# Mutations in a minibinder against a Limnobacter GTP-binding protein

The target was a GTP-binding protein from Limnobacter, possibly a single domain of it. Its site was a mostly helical surface that mixed hydrophobic side chains with arginines and bordered a loop.

Target sequence: MATRLILIHHTNMILRAAHLKQCLEQQLHQSQKITVFASGEVFSIVEPDLQAQLLKDEQHYRGLGVHWLRMAPGCACCSSRLVIQTHLGRTLRLNPPDVLILEVDSGGHVDTLMQWLSTDQWQHWFSSIEVFTPKQA

Starting sequence of the 70-residue binder: SPMTPEEQAEDNRRAAVIYDEILEVYKKHRRLFSPAQIREAADIIDSGPNADQLRAMLEAMRENVARKLQ

Backbone model:
């Protein structure tokens, strides 16, 4: 059975975290195996209470069984093709989830990611590839 | 000659360790890799490599780092 891939994209990291949380809440209803590829940008937050709250949210979802993989922090290229490809190769070969949620960092180019992921060598791993559309408040 | 299920599972376990080492080398030394070297690594990952091929890639990455740190 192929993995559903969902991309979380927003240049504002606080809004992106809220969108990621909304996406997770929707997927958890289905008792599915979920993996999150999380951006390392959380470690760039200078406000310690905000950073702590986001890491606490991560810990909460880990307690619910969500597998959380943090990508490398510290540069505009944190969503680089090589890093994402390597994490994908590891995960899809060894322990493919039902749903894989990929957080695209502030410098990421979602259109480039979608083009690359839609090639034959990657597309066959996925039953769908979509960009998450958050619900309005 | 094709791998048994147990041989494939062992290859996958070996590959996982090597993927982790590749990520650590890249994370620590990413500025030492040219765009061409990054594209070559990406092409290898795209090919669906076995553990031996991944080990060869890791060794090449480590050699590049060692050379550039001298």
């Amino acid at each position: 059975m192929a993995t559903r891939l969902i991309l979380i994209h927003h240049t504002n990291m606080i809004l992106r975290a809220a969108h990621l949380k909304q996406c997770l809440e929707q997927q958890l209803h289905q008792s599915q195996k979920i993996t999150v590829f999380a951006s390392g940008e959380v470690f760039s937050i200078v406000e310690p209470d905000l950073q702590a709250q986001l890491l606490k949210d991560e810990q909460h979802y880990r307690g619910l069984g969500v597998h959380w993989l943090r990508m490398a922090p510290g540069c505009a290229c944190c969503s680089s093709r090589l890093v994402i490809q390597t994490h994908l190769g590891r995960t899809l070969r060894l322990n493919p989830p039902d749903v894989l949620i990929l957080e695209v960092d502030s410098g990421g180019h979602v259109d480039t990611l979608m083009q690359w992921l839609s090639t034959d060598q990657w597309q066959h791993w996925f039953s769908s590839i979509e960009v998450f559309t958050p619900k309005q408040a | 000659s094709p791998m048994t299920p147990e041989e494939q599972a062992e290859d996958n376990r070996r590959a996982a360790v090597i993927y982790d080492e590749i990520l650590e080398v890249y994370k620590k030394h990413r500025r030492l890799f040219s765009p061409a070297q990054i594209r070559e690594a990406a092409d290898i990952i795209d090919s669906g490599p076995n553990a031996d091929q991944l080990r060869a890639m890791l060794e090449a990455m480590r050699e590049n780092v060692a050379r550039k740190l001298q």

At the start, the binder's first helix lay along target residues Leu82 to Leu94, and its second helix met the target's Arg81, Leu82, Gln85 and Trp122. Throughout, residues numbered above 70 are the target's and the rest are the binder's. All structures and outcomes here were predicted by a model, and none came from experiment.

## Trial 1: tyrosine 19 to proline

Mutating tyrosine 19 to proline made the modelled interaction far weaker than in the starting design. From the first helix, the tyrosine ring had rested against the target's Thr86, Gly89 and Arg90. With proline, the binder could not be placed reliably, probably because the mutation both removed the ring and disturbed the helix.

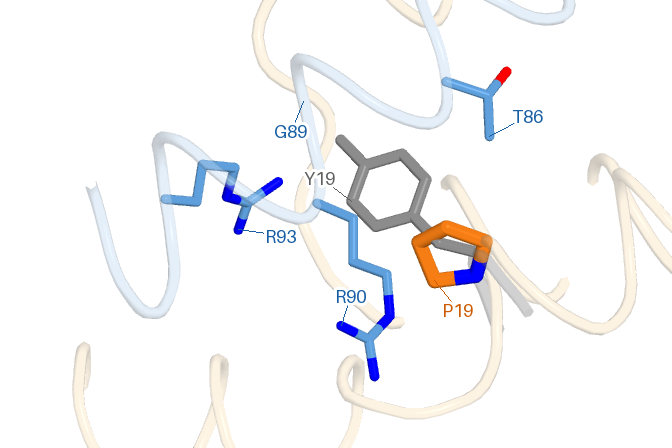
Tyrosine 19 (gray) to proline (orange), with the variant laid onto the earlier pose beside target Thr86, Gly89, Arg90 and Arg93 (blue). The close-ups each come from a single predicted structure, whose polar contacts are dashed; the text counts only contacts that most of the models share.

## Trial 2: lysine 27 to histidine

Changing lysine 27 to histidine strengthened the modelled interaction, and this became the best design so far. The lysine, in the first helix, had made no lasting contact, whereas histidine settled against Ala72 in the target's loop. A compact ring may suit that loop better than a flexible chain. Binder Asp43 also gained a salt bridge to target Arg81.

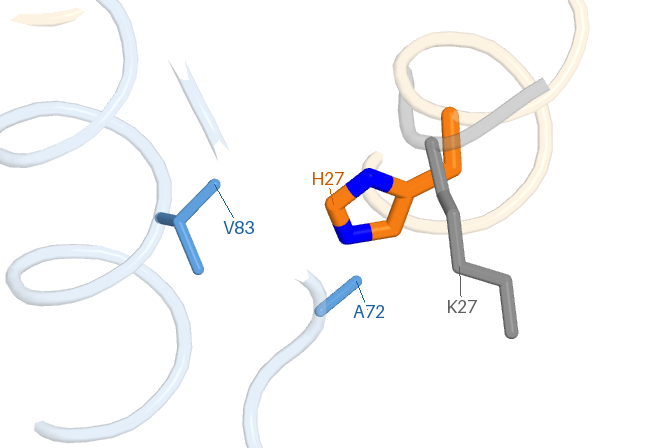
Lysine 27 to histidine, with target Ala72 and Val83.

## Trial 3: alanine 42 to proline

The modelled interaction became much weaker on mutating alanine 42 to proline. The alanine, in the second helix, had sat against target Arg81, while proline only grazed Arg81 and Gln85. Binder Ile38 shifted from Leu82 to Ser80, Ala41 lost Leu82, and Ile45 lost Trp122. Proline cannot donate a backbone hydrogen bond and probably distorted the helix.

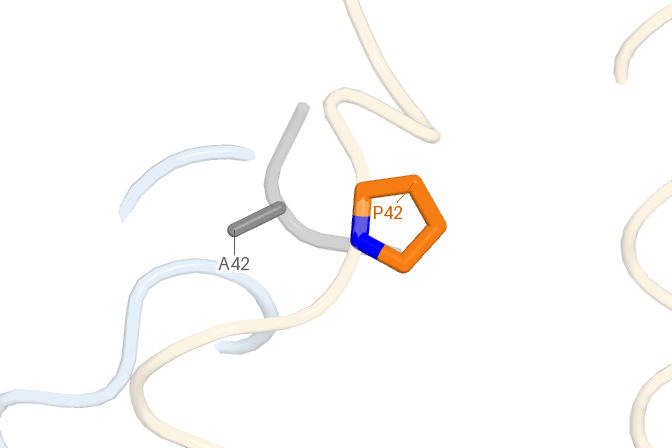
Alanine 42 to proline, with the old binder laid onto the new pose and no target residue near enough to draw.

## Trial 4: aspartate 11 to asparagine

Mutating aspartate 11 to asparagine weakened the modelled interaction. The aspartate, in the first helix, had formed a salt bridge with target Arg93, and asparagine held no steady contact. Since the side chains are similar in size, the negative charge was probably what mattered.

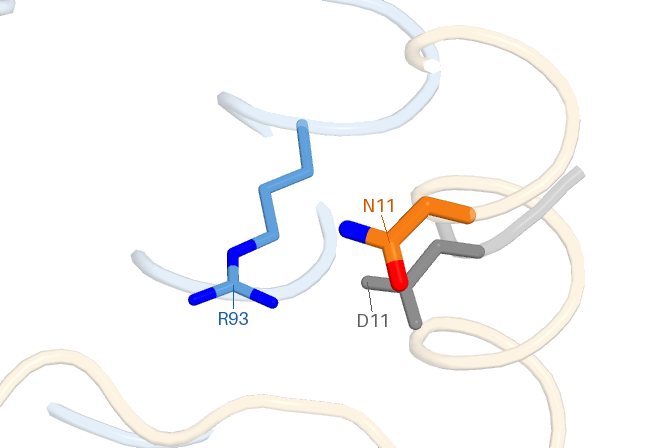
Aspartate 11 to asparagine, with target Arg93.

## Trial 5: tyrosine 26 to serine

A weaker modelled interaction followed the change of tyrosine 26 to serine. This first-helix ring had covered the target's Leu82 and Val83, but serine only brushed Leu82. A small polar side chain probably left that hydrophobic patch poorly covered.

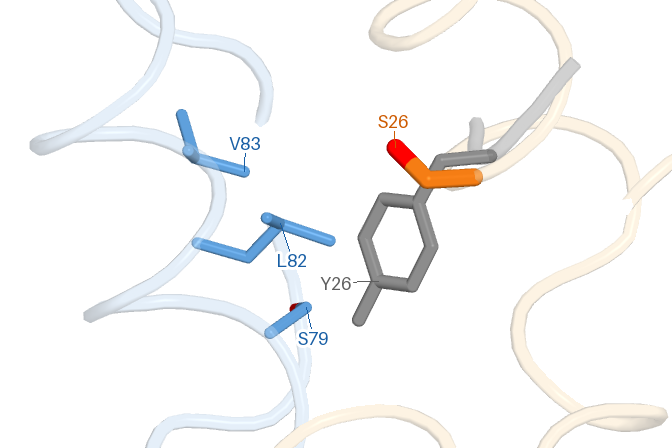
Tyrosine 26 to serine, with target Ser79, Leu82 and Val83.

## Trial 6: arginine 30 to alanine

Changing arginine 30 to alanine left the modelled interaction about the same, and the mutation was not kept. It removed a hydrogen bond from the first helix to the backbone of target Pro73. That bond apparently added little, perhaps because water could replace it.

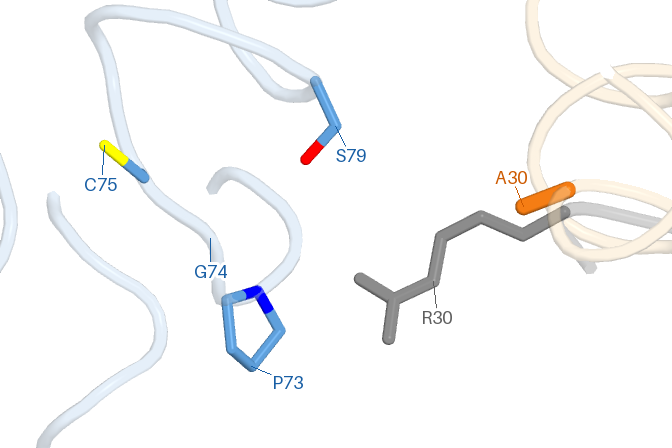
Arginine 30 to alanine, with target Pro73, Gly74, Cys75 and Ser79.

## Trial 7: tyrosine 19 to lysine, alanine 41 to leucine, asparagine 64 to histidine

Together, tyrosine 19 to lysine, alanine 41 to leucine and asparagine 64 to histidine greatly weakened the modelled interaction, leaving no dependable placement for the binder. Tyr19 had lain against target Thr86, Gly89, Arg90 and Arg93, hydrogen bonding to the last. Ala41 had touched Leu82, while Asn64, in the third helix, had no steady partner. Lysine may have been repelled by the arginines, or leucine may have crowded Leu82, but the effects could not be separated.

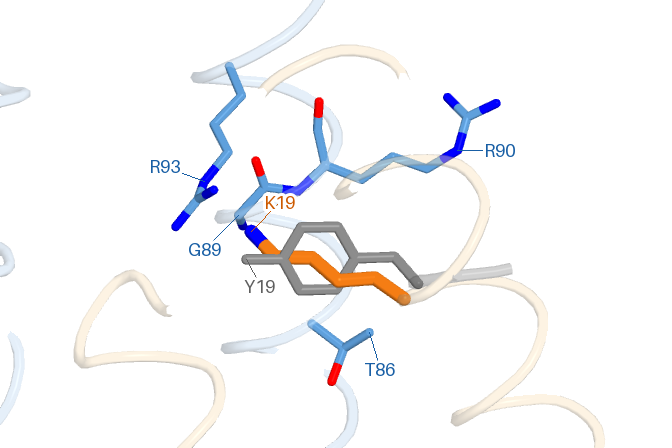
Tyrosine 19 to lysine, with the variant laid onto the earlier pose beside target Thr86, Gly89, Arg90 and Arg93.

## Trial 8: alanine 42 to glutamate

Mutating alanine 42 to glutamate made the modelled interaction far stronger, and it joined His27 in the best design so far. Where alanine had leaned only on target Arg81, glutamate lay along Arg81, Leu82 and Gln85, with a backbone hydrogen bond to Gln85. Longer reach and a negative charge near arginine plausibly helped, although Glu42 showed no salt bridge and binder Asp43 lost its own to Arg81.

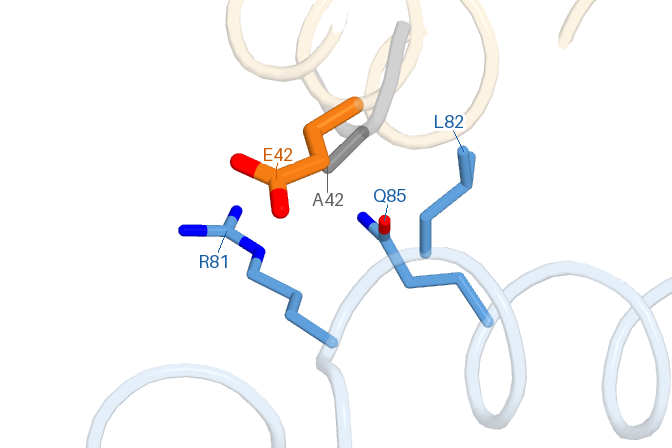
Alanine 42 to glutamate, with target Arg81, Leu82 and Gln85.

## Trial 9: tyrosine 19 to glutamate

The change of tyrosine 19 to glutamate left the modelled interaction much weaker. Glutamate kept the same target neighbours and added a salt bridge to Arg93 and a hydrogen bond to the Arg90 backbone. Binder Ala15 and Asp46 also gained contacts. However, Asp11 and Asn12 lost their bonds to Arg93, suggesting that glutamate competed for that arginine while offering less surface than the ring.

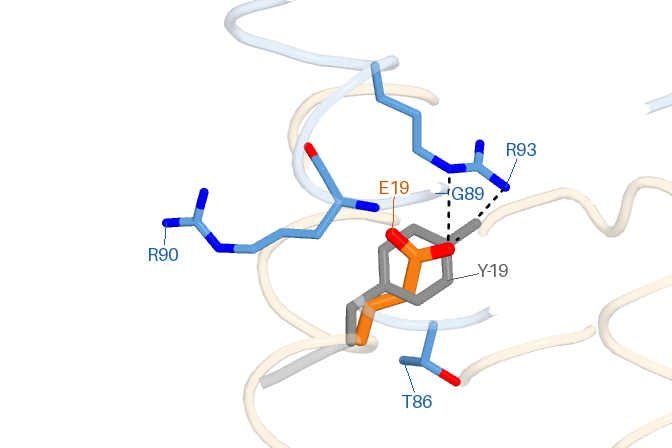
Tyrosine 19 to glutamate, with target Thr86, Gly89, Arg90 and Arg93.

## Trial 10: leucine 54 to glutamine

The modelled interaction weakened sharply on changing leucine 54 to glutamine. This third-helix leucine had only skimmed target Arg93, and glutamine had no regular contact. Yet Asp11 lost its salt bridge to Arg93, Asn12 lost a hydrogen bond to it, and His27 left Ala72. The leucine may have supported the binder's hydrophobic core and so positioned the first helix.

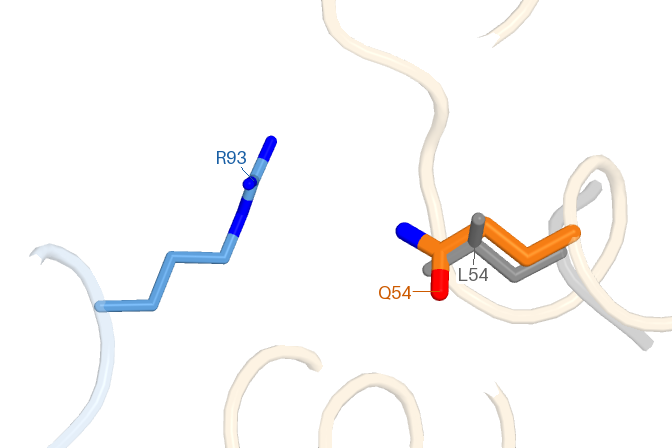
Leucine 54 to glutamine, with target Arg93.

## Trial 11: glutamate 42 to phenylalanine

Mutating glutamate 42 to phenylalanine gave a far weaker modelled interaction. The ring met target Cys78 and Arg81 but gave up packing against Leu82 and Gln85, though the backbone hydrogen bond survived. Binder Tyr26 gained Ser79, and Asn12 lost a hydrogen bond to Arg93. A bulky, uncharged ring seemed ill suited to this partly polar spot.

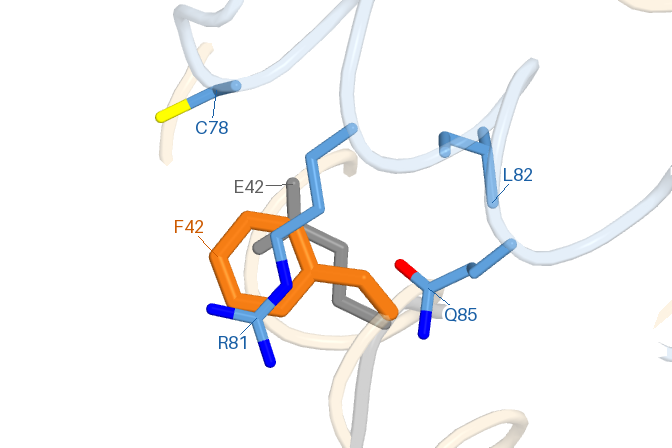
Glutamate 42 to phenylalanine, with target Cys78, Arg81, Leu82 and Gln85.

## Trial 12: arginine 31 to glutamine, isoleucine 38 to valine, arginine 62 to glutamate

Combining arginine 31 to glutamine, isoleucine 38 to valine and arginine 62 to glutamate made the modelled interaction stronger, and all three entered the best design so far. In the second helix, valine nestled against target Leu82, which isoleucine had scarcely reached. Positions 31 and 62 had no steady target contact before or after. Either closer packing or less positive charge facing an arginine-rich site could have helped, but no mutation was tested alone.

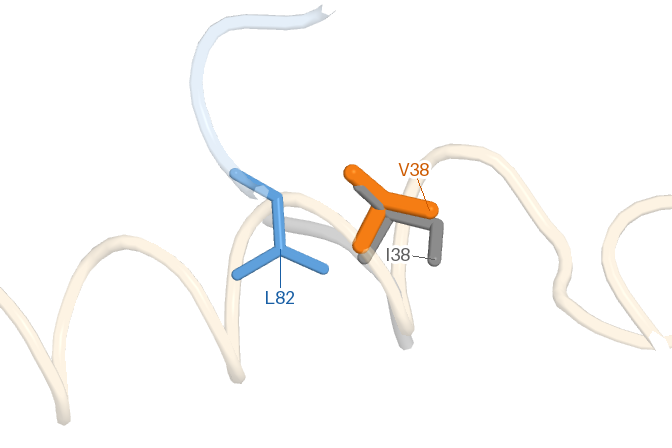
Isoleucine 38 to valine, with target Leu82.

## Trial 13: aspartate 11 to glutamate, glutamate 42 to threonine, methionine 57 to valine

With aspartate 11 to glutamate, glutamate 42 to threonine and methionine 57 to valine, the modelled interaction became far weaker. Glu11 only grazed target Arg93, losing the salt bridge, while Thr42 kept glutamate's contacts. Position 57 lost its faint contact with Leu82, and Ala41 also came away from that residue. The loss could not be assigned to any one mutation.

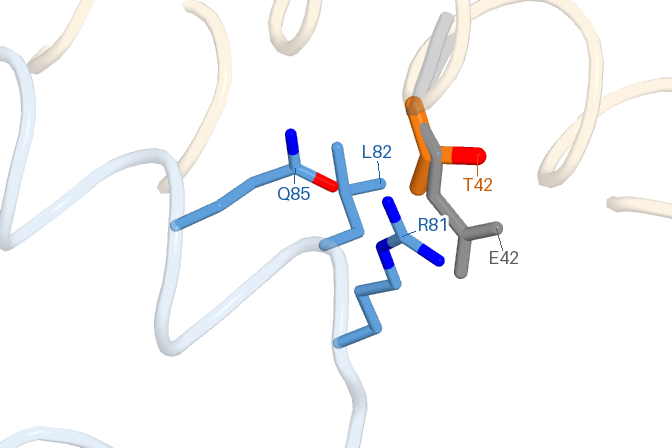
Glutamate 42 to threonine, with target Arg81, Leu82 and Gln85.

## Trial 14: glutamate 42 to alanine

Returning glutamate 42 to alanine weakened the modelled interaction. Alanine still touched target Arg81 and kept the backbone hydrogen bond to Gln85, but no longer packed against Leu82 or Gln85. This suggested that glutamate's advantage lay in its side chain.

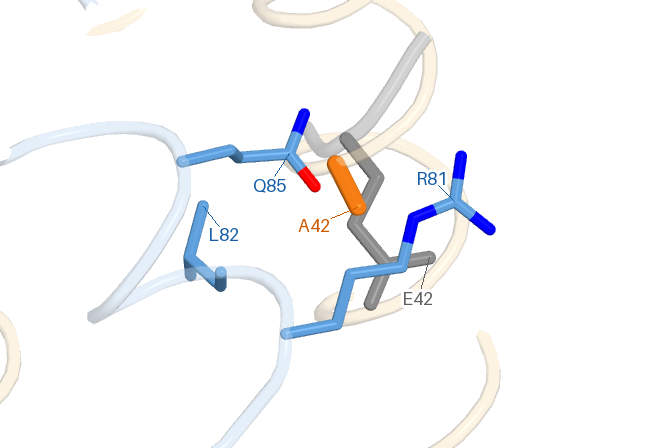
Glutamate 42 to alanine, with target Arg81, Leu82 and Gln85.

## Trial 15: methionine 57 to isoleucine

Changing methionine 57 to isoleucine weakened the modelled interaction greatly. The third-helix methionine's glancing contact with target Leu82 disappeared. Although Glu42 gained a hydrogen bond to the Leu82 backbone, Ala41 lost Leu82, Ile45 lost Trp122, and Tyr19 lost its hydrogen bond to Arg93. A branched side chain may have altered how the binder's helices fitted together, which could also apply to the earlier valine.

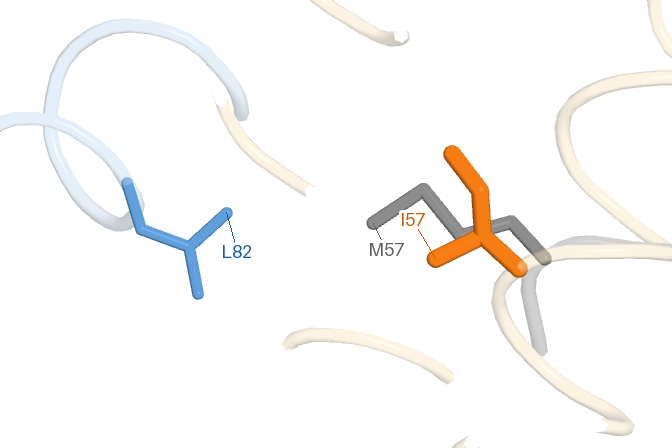
Methionine 57 to isoleucine, with target Leu82.

## Trial 16: glutamine 8 to glutamate, asparagine 12 to tyrosine, glutamate 42 to glutamine

Glutamine 8 to glutamate, asparagine 12 to tyrosine and glutamate 42 to glutamine jointly produced a much weaker modelled interaction. Position 8 lost a slight contact with target Arg93, and Tyr12 lay against that arginine without asparagine's hydrogen bonds. Gln42 kept glutamate's contacts but lacked its charge. Asp11 also lost its salt bridge, and His27 lost Met71 and Pro73. Disruption around Arg93 and the missing charge at position 42 were both plausible causes.

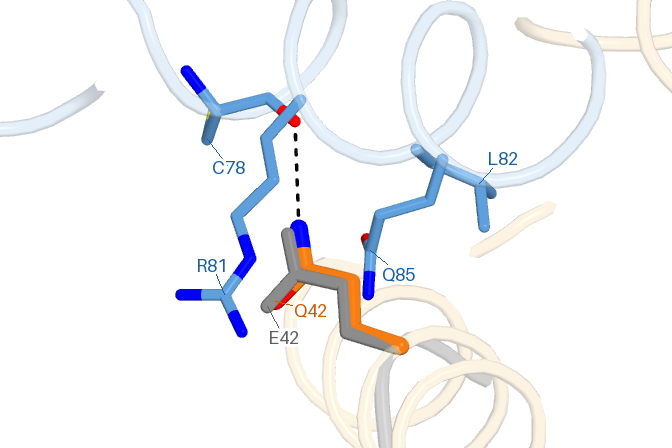
Glutamate 42 to glutamine, with target Cys78, Arg81, Leu82 and Gln85.

## Trial 17: tyrosine 19 to tryptophan

After the mutation of tyrosine 19 to tryptophan, the modelled interaction was far weaker. Tryptophan covered the same target residues but made no hydrogen bond to Arg93, and binder His27 lost its hold on Met71 and Pro73. The position appeared to need tyrosine's particular size and hydroxyl group as well as an aromatic ring.

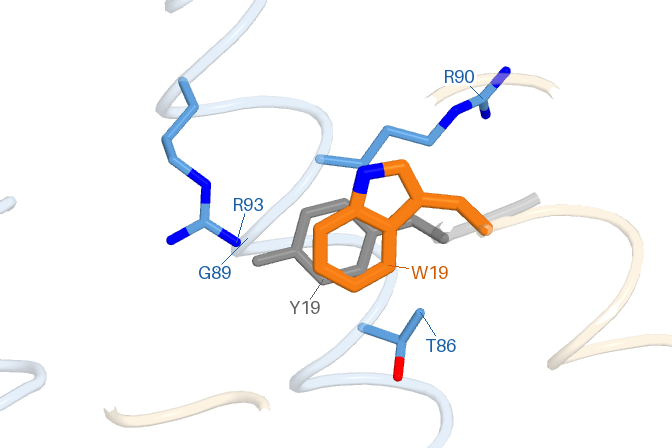
Tyrosine 19 to tryptophan, with target Thr86, Gly89, Arg90 and Arg93.

## Trial 18: proline 49 to glutamate

Mutating proline 49 to glutamate sharply weakened the modelled interaction. This loop position kept its backbone hydrogen bond to target Arg93, so its own contact did not explain the result. Elsewhere, Tyr19 stopped packing against Arg93 and His27 lost its bond to Met71. Proline's rigidity may have helped to align the binder's helices.

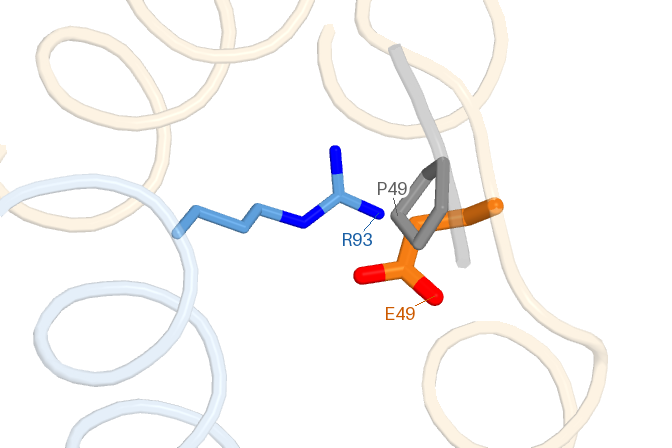
Proline 49 to glutamate, with target Arg93.

## Trial 19: histidine 27 to lysine

Reverting histidine 27 to lysine made the modelled interaction weaker. Histidine had hydrogen bonded to the backbone of target Met71 and rested against Ala72, Pro73 and Val83, whereas lysine merely skimmed Pro73. As in trial 2, a compact polar ring seemed the better fit beside this loop.

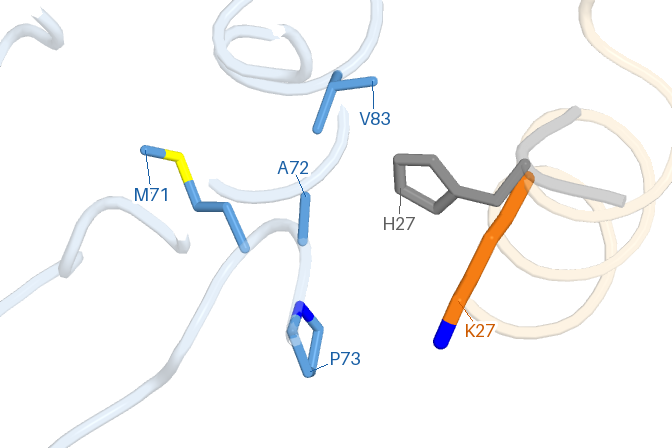
Histidine 27 to lysine, with target Met71, Ala72, Pro73 and Val83.

## The final design

The best design overall came from trial 12: SPMTPEEQAEDNRRAAVIYDEILEVYHKHRQLFSPAQVREAEDIIDSGPNADQLRAMLEAMEENVARKLQ

It carried lysine 27 to histidine, arginine 31 to glutamine, isoleucine 38 to valine, alanine 42 to glutamate and arginine 62 to glutamate. Its modelled interaction was far stronger than the starting design's, and its interface was predicted with confidence.

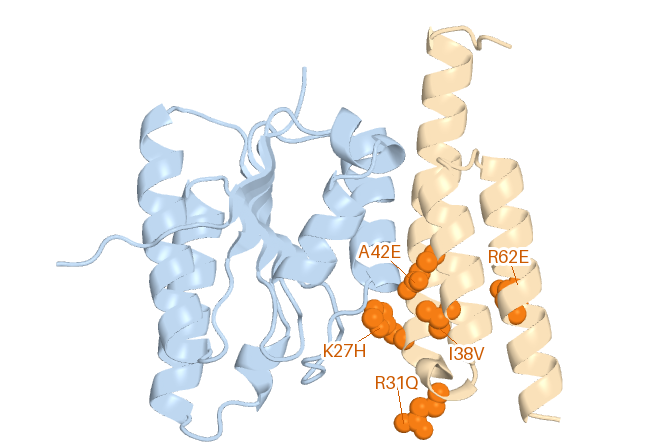
The final complex, with the target pale blue, the binder pale orange and side chains that differ from the start as orange spheres.

## What this target wants from a binder

Around the target's Arg90 and Arg93, the predictions favored tyrosine at binder position 19 and aspartate at 11. Asn12 and Asp20 added polar bonds there, though neither was mutated alone. Near target Leu82 and Val83 they favored a large side chain such as Tyr26, with histidine at 27 reaching the adjoining loop. On the second helix they favored glutamate at 42, against target Arg81, Leu82 and Gln85. It was flanked by Val38 and Ala41 on Leu82, and by the untested Ile45 and Asp46 at Gln85 and Trp122.

The predictions also favored keeping Pro49, Leu54 and Met57, which probably held the binder in shape. They disfavored proline in the contacting helices, bulkier rings at 19 or 42, and a new salt bridge to target Arg93 that displaced its existing partners.